Side-chain substitutions at the interface of a nanobody and a sorting domain protein

The target was the secretion system C-terminal sorting domain-containing protein from the FCB group.

Target sequence: MTWSRRKVRVAIRAVFPNPAKSSATICYSVAETGEYDLEIYDITGRRITTLNSGSIASGNYTAVWDISSSSGSVIPNGVFFVRLHGCGETAVQNFVVLK

Starting nanobody, numbered sequentially along the chain: QVQLQESGGGLVQAGGSLRLSCAASGSTRGAVLVGWYRQAPGKEREFVAGILGSGRPVYADSVKGRFTISRDNAKNTVYLQMNSLKPEDTAVYYCAVIFPPDEDYPDPPPIRTVYWGQGTQVTVSS

All structures and changes in binding described here were predicted by computation, and none was observed experimentally.

As a result of p.Thr113Asp+p.Val114Leu, predicted affinity fell far below that of the starting design, which remained the incumbent. In the binder's CDR3, Thr113 had rested against target Phe81, and Val114 against target Ile43 and Phe81. The variant could not be placed reliably, so its contacts were unknown. A carboxylate beside this hydrophobic surface may have been costly, as may the longer leucine, but their effects could not be separated.

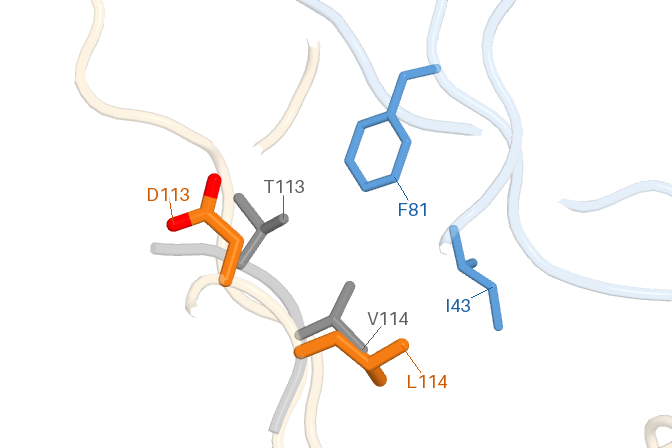
The substitutions p.Thr113Asp+p.Val114Leu, with old side chains in gray, new ones in orange, and target Ile43 and Phe81 in blue. Each close-up shows one of several predicted models, with close polar atoms joined by dashes; only those that persist from model to model count as bonds in the text.

The predicted change in binding for p.Pro106Ile+p.Thr113Trp was negligible, and the incumbent was kept. In CDR3, Pro106 had lain against target Thr90, whereas isoleucine met target Val92. Tryptophan preserved the contact of position 113 with target Phe81 and also reached Val92, while binder Ile111 replaced Pro109 against Phe81. The loop appeared to have traded one set of nonpolar contacts for another of similar worth.

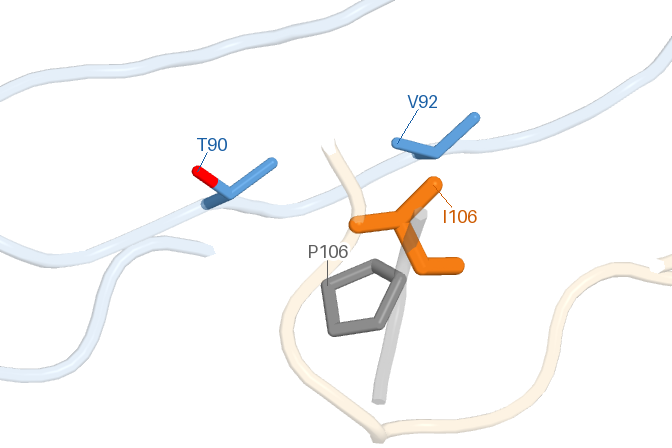
The substitution p.Pro106Ile, with target Thr90 and Val92.

The next variant carried p.Leu33Ala+p.Val58Glu, and its modelled affinity for the target worsened greatly. Leu33 in CDR1 had contacted target Val79, and Val58 in CDR2 had contacted target Leu98. No dependable arrangement of the complex emerged afterwards. Alanine removes most of a hydrophobic side chain and glutamate brings charge to an aliphatic partner, so either substitution could have undermined the interface.

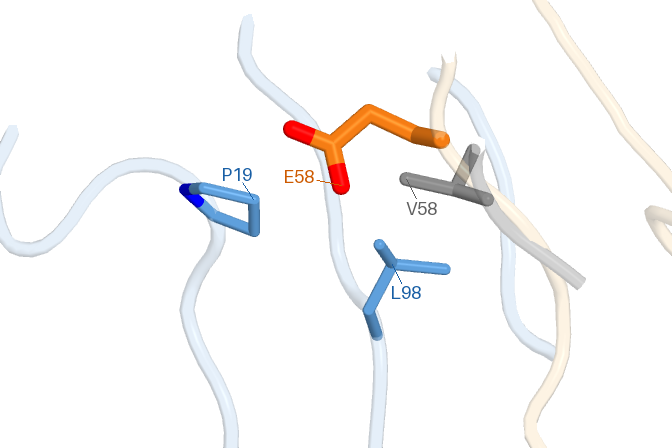
The substitution p.Val58Glu, with target Pro19 and Leu98.

With p.Ile98Leu alone, predicted affinity decreased sharply. Ile98 in CDR3 had sat against Val79 on a target strand, and with leucine in its place the binder's position became uncertain. The two residues are equal in size and similarly hydrophobic, but isoleucine branches at the beta carbon and leucine one carbon further out. The site therefore seemed to depend on shape, whether for fitting the target or for supporting the base of CDR3.

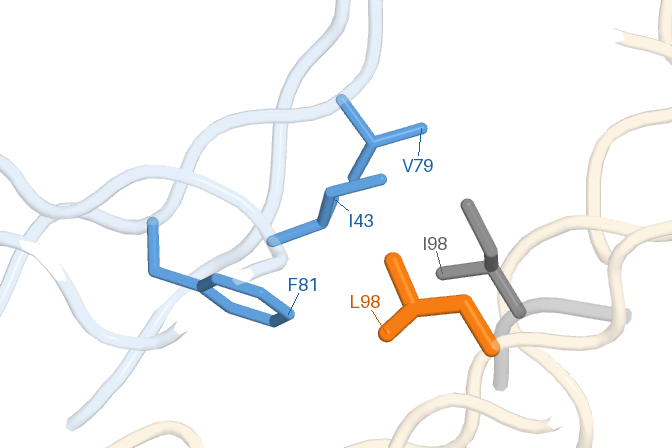
The substitution p.Ile98Leu, with target Ile43, Val79 and Phe81.

For p.Val32Met+p.Pro110Gly, the computed change in binding was a large decrease. Val32 in CDR1 had leaned on target Asn94, while Pro110 in CDR3 had only grazed target Ile43, Thr44 and Gly45. This variant also lacked a trustworthy bound structure. Methionine may have been too long for its space, or glycine may have loosened a loop that proline had restrained.

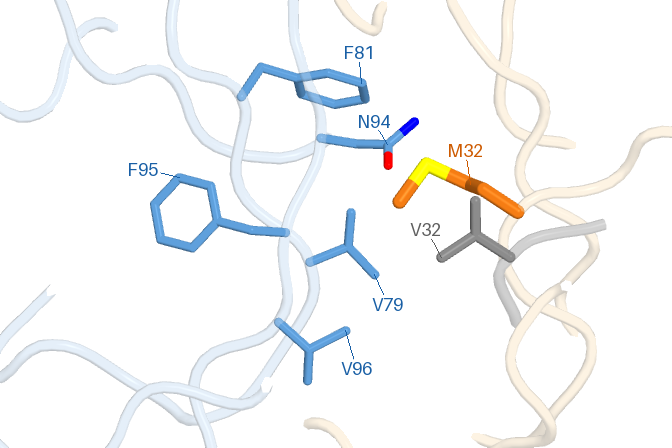
The substitution p.Val32Met, with target Val79, Phe81, Asn94, Phe95 and Val96.

When p.Glu103Val was introduced, predicted affinity for the target improved, and the variant became the incumbent. Glu103 in CDR3 had made no lasting contact, and valine only brushed target Thr90 and Val92, but the binder as a whole shifted. Its Arg56 gained a hydrogen bond to the backbone of target Asn18, its Val58 moved from target Leu98 to Pro19, and its Pro101 reached target Phe81. The salt bridge between binder Glu44 and target Arg46 was lost. The benefit probably came from removing a charge near the target strand, or from the new seating, more than from valine's own light contacts.

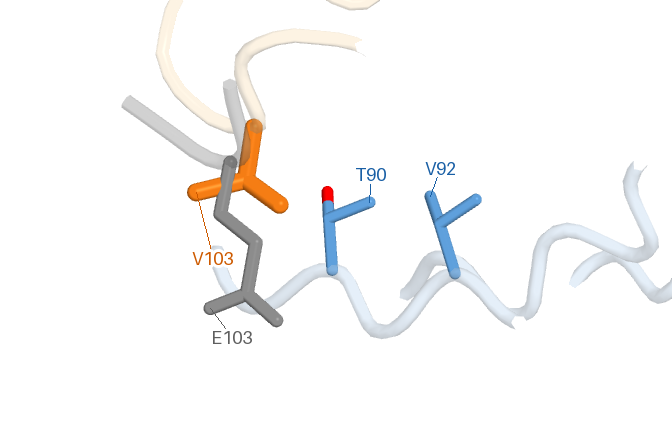
The substitution p.Glu103Val, with target Thr90 and Val92 and the previous binder superposed on the new pose.

Following p.Val58Ile+p.Val103Leu, expected affinity held at about the level of the new incumbent, and neither substitution was retained. Binder position 58 exchanged target Pro19 for Val96. At binder position 103, leucine kept a faint contact with target Val92 but not with Thr90. Slightly larger aliphatic residues thus seemed acceptable as a pair, without offering an advantage.

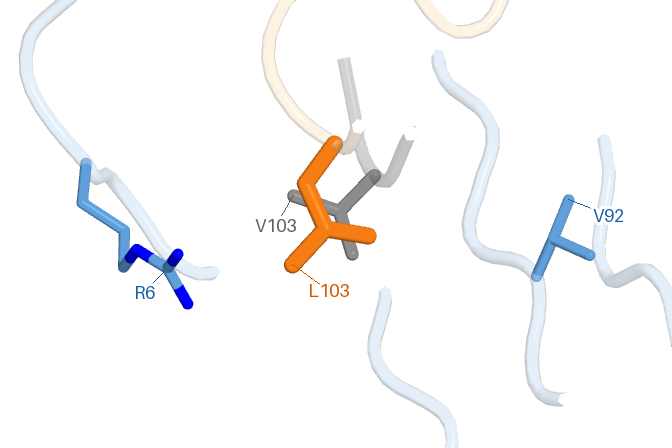
The substitution p.Val103Leu, with target Arg6 and Val92 and the previous binder superposed on the new pose.

The modelled change in binding for p.Thr113Trp was essentially nil, leaving the incumbent in place. Binder Thr113 by then only skirted target Phe81, whereas tryptophan spread across target Ile43, Gly45 and Phe81. Binder Val58 also moved from target Pro19 back to Leu98. There was evidently room for an indole ring, but the contacts did not explain why the added packing brought no gain.

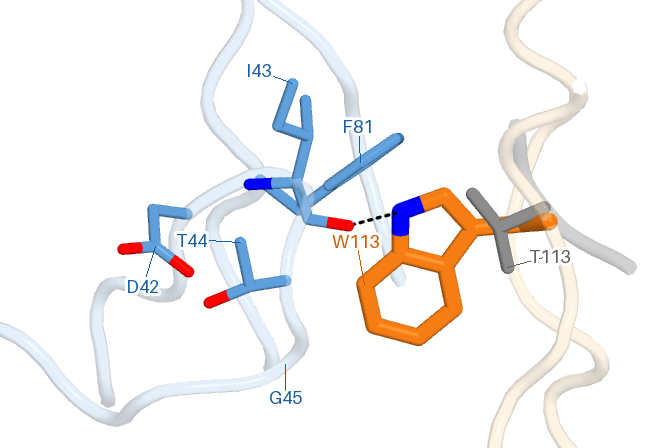
The substitution p.Thr113Trp, with target Asp42, Ile43, Thr44, Gly45 and Phe81.

Next came p.Pro101Thr+p.Val103Phe, for which predicted affinity worsened markedly. Pro101 in CDR3 had fitted against target Phe81 and Val92, but threonine made only glancing contact with these and with target Gln93 and Asn94. Binder Phe103 remained peripheral, near target Ala91 and Val92. The binder shifted, and its Val58 regained target Leu98. Loss of the rigid, closely fitting proline ring was a plausible cause, although the bulky phenylalanine could also have displaced the loop.

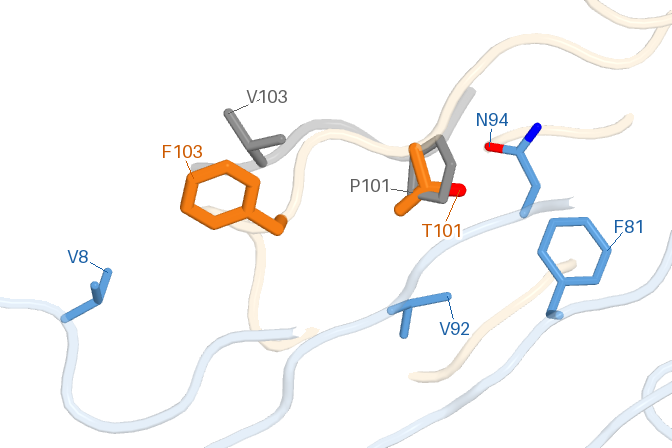
The substitutions p.Pro101Thr+p.Val103Phe, with target Val8, Phe81, Val92 and Asn94 and the previous binder superposed on the new pose.

As a result of p.Leu33Ile+p.Arg56Gln, computed affinity decreased. Binder position 33 still met target Val79. In CDR2, the hydrogen bond from Arg56 to the backbone of target Asn18 gave way to a slight touch between glutamine and target Pro19, while Val58 picked up target Leu98. The missing bond may have mattered, but so may the altered branching at position 33.

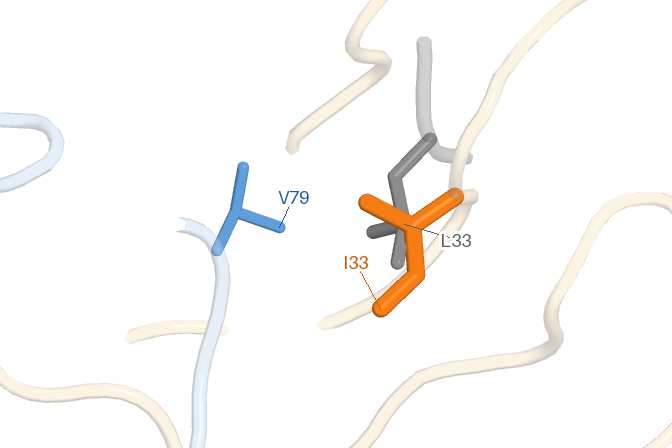
The substitution p.Leu33Ile, with target Val79.

For p.Val58Ile+p.Pro108Trp, the predicted change in binding was an increase, and both substitutions joined p.Glu103Val in the incumbent. Pro108 in CDR3 had scarcely reached target Gly45. Tryptophan hydrogen-bonded to target Tyr41 and lay against Tyr41, Arg83 and Val92, a mixed surface suited to a broad ring bearing a hydrogen-bond donor. Binder Ile58 engaged target Val96 and Leu98 in place of Pro19, and binder Arg56 lost its bond to target Asn18. The earlier neutral variant containing p.Val58Ile pointed towards tryptophan as the larger contributor, but neither substitution was tested alone.

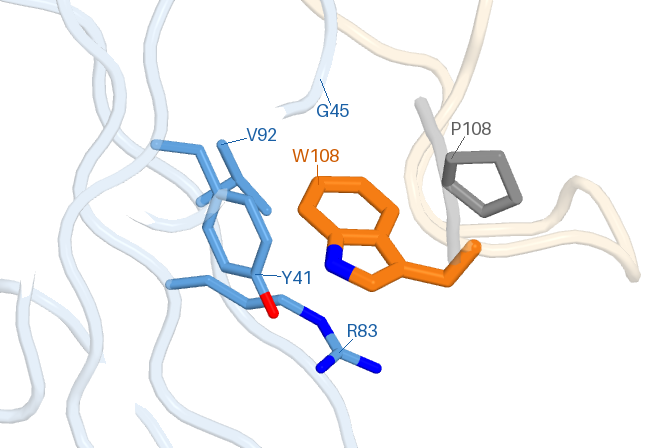
The substitution p.Pro108Trp, with target Tyr41, Gly45, Arg83 and Val92.

The following variant carried p.Leu33Gln+p.Leu52Tyr, and its expected affinity for the target worsened severely. Leu52 in CDR2 had been in marginal contact with target Val96. Tyrosine settled onto that residue and formed hydrogen bonds to target Asn18 and Asn94, while binder Ile58 lost its hold on Val96. Binder Gln33 stayed against target Val79. Burying a polar amide on that valine, or displacing Ile58, may have cost more than the new hydrogen bonds returned.

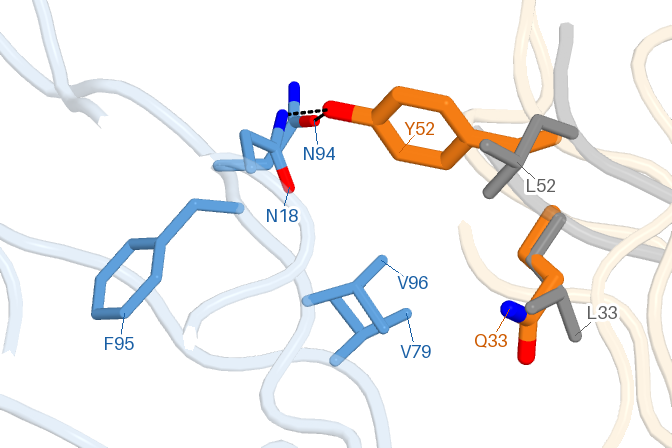
The substitutions p.Leu33Gln+p.Leu52Tyr, with target Asn18, Val79, Asn94, Phe95 and Val96.

With p.Leu52Val+p.Arg112Pro, predicted affinity increased, and the pair was carried into a new incumbent. Binder Val52, like the leucine before it, only skimmed target Val96. In CDR3, Arg112 had lacked a stable partner, whereas proline nestled against target Ile43 and Phe81. Binder Pro110 gained target Arg83, although binder Tyr37 left target Ile43 and binder Trp108 lost its packing against target Tyr41 and Val92. A compact nonpolar ring plausibly suited the Ile43 and Phe81 patch better than a flexible cation, though a contribution from Val52 could not be excluded.

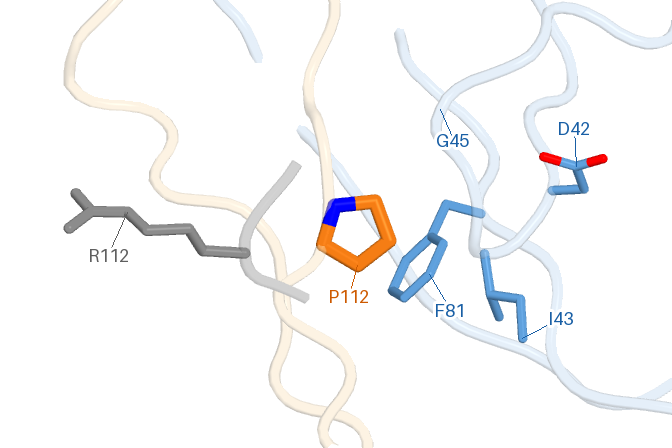
The substitution p.Arg112Pro, with target Asp42, Ile43, Gly45 and Phe81 and the previous binder superposed on the new pose.

The computed change in binding for p.Val114Tyr was a steep decrease. Val114 in CDR3 had abutted target Ile43, and the tyrosine variant yielded no credible placement on the target. Since this was the only substitution, the likeliest reading was that a large phenolic ring did not fit a space suited to valine.

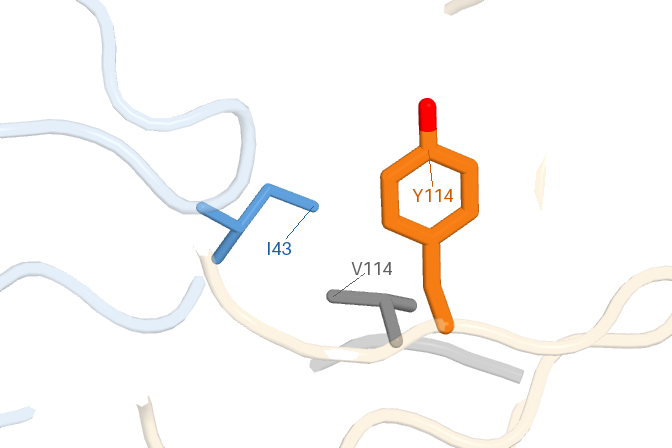
The substitution p.Val114Tyr, with target Ile43.

On introduction of p.Pro110Glu+p.Val114Leu, modelled affinity for the target worsened. Binder Pro110 had rested on target Arg83 and Val92, and glutamate replaced this packing with a salt bridge to Arg83. Binder Leu114 kept the contact with target Ile43. Elsewhere, binder Val32, Tyr37 and Arg56 gained contacts with target Phe81, Ile43 and the Asn18 backbone, respectively, while binder Ile58 lost target Leu98. The salt bridge may have been a poor exchange for proline's fit and rigidity, but Leu114 had also appeared in an earlier unfavorable variant and could have shared the blame.

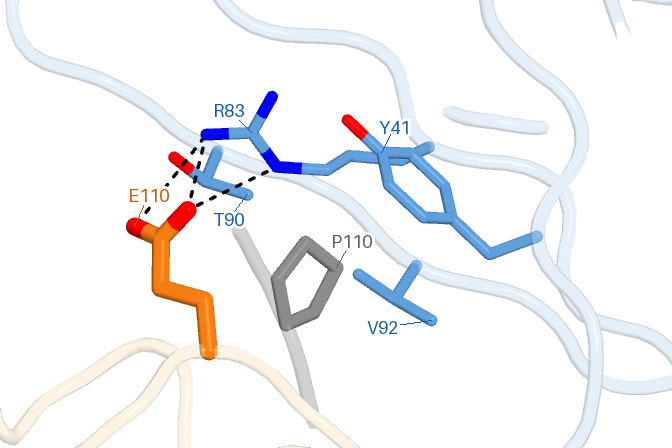
The substitution p.Pro110Glu, with target Tyr41, Arg83, Thr90 and Val92.

As a result of p.Leu33Phe+p.Trp108Val, predicted affinity decreased, and the incumbent stood. Binder position 33 remained against target Val79, and valine at binder position 108 kept the tenuous contact that tryptophan by then made with target Arg83. Binder Val32 and Ile98 both gained target Phe81. These contacts did not account for the decline, although phenylalanine may have fitted less well or tryptophan may have helped to shape CDR3.

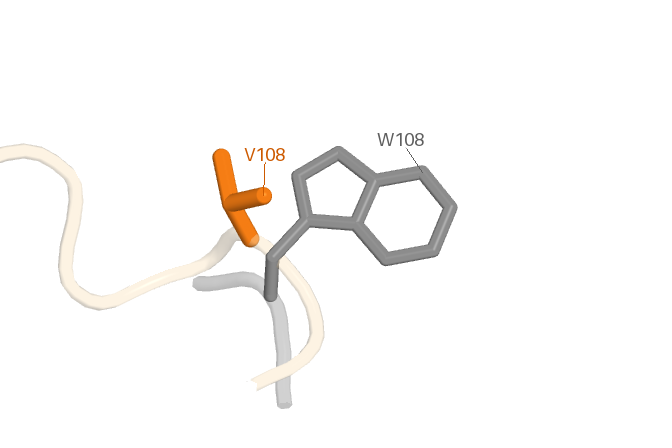
The substitution p.Trp108Val, with no target residue near enough to be drawn.

The best design overall carried p.Leu52Val+p.Val58Ile+p.Glu103Val+p.Pro108Trp+p.Arg112Pro. It was predicted to bind far better than the starting nanobody, and its interface was modelled with confidence.

Final sequence: QVQLQESGGGLVQAGGSLRLSCAASGSTRGAVLVGWYRQAPGKEREFVAGIVGSGRPIYADSVKGRFTISRDNAKNTVYLQMNSLKPEDTAVYYCAVIFPPDVDYPDWPPIPTVYWGQGTQVTVSS

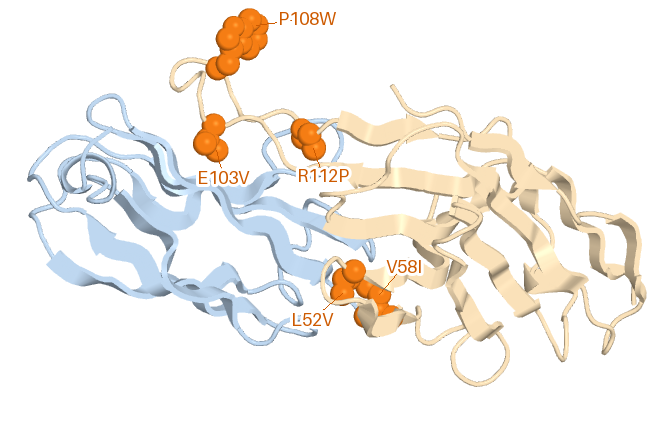
The whole final complex, with the target in pale blue, the binder in pale orange and the side chains that differ from the start as orange spheres.

Taken together, the predictions favored a binder that covered the target's strands and neighboring loops with compact, nonpolar side chains. Target Ile43 was surrounded by binder Ile98, Pro112, Val114 and framework Trp116, and target Val79 was met by Leu33 and Ile98. Prolines in CDR3 supplied much of the remaining surface, with Pro101 and Pro112 on target Phe81, Pro109 on target Tyr41, and Pro110 on target Arg83. Binder Pro101, Val103 and Pro110 shared target Val92. Beyond CDR3, Val32 met target Asn94, Ile58 met target Val96 and Leu98, and framework Phe47 covered target Asn77, Gly78 and Leu98.

The clearest predicted preferences in the binder, each established by a single substitution, were for isoleucine over leucine at 98, valine over glutamate at 103, and valine over tyrosine at 114. Paired substitutions more tentatively favored leucine at 33, valine at 32 and 52, an aliphatic residue at 58, tryptophan at 108, and proline at 101, 110 and 112. Position 113 accepted tryptophan without benefit. The predictions argued against placing charged or polar groups on the hydrophobic surface and against replacing the prolines at 101 and 110, and they did not reward variants that gained a hydrogen bond or salt bridge at position 52 or 110 while giving up existing nonpolar contacts.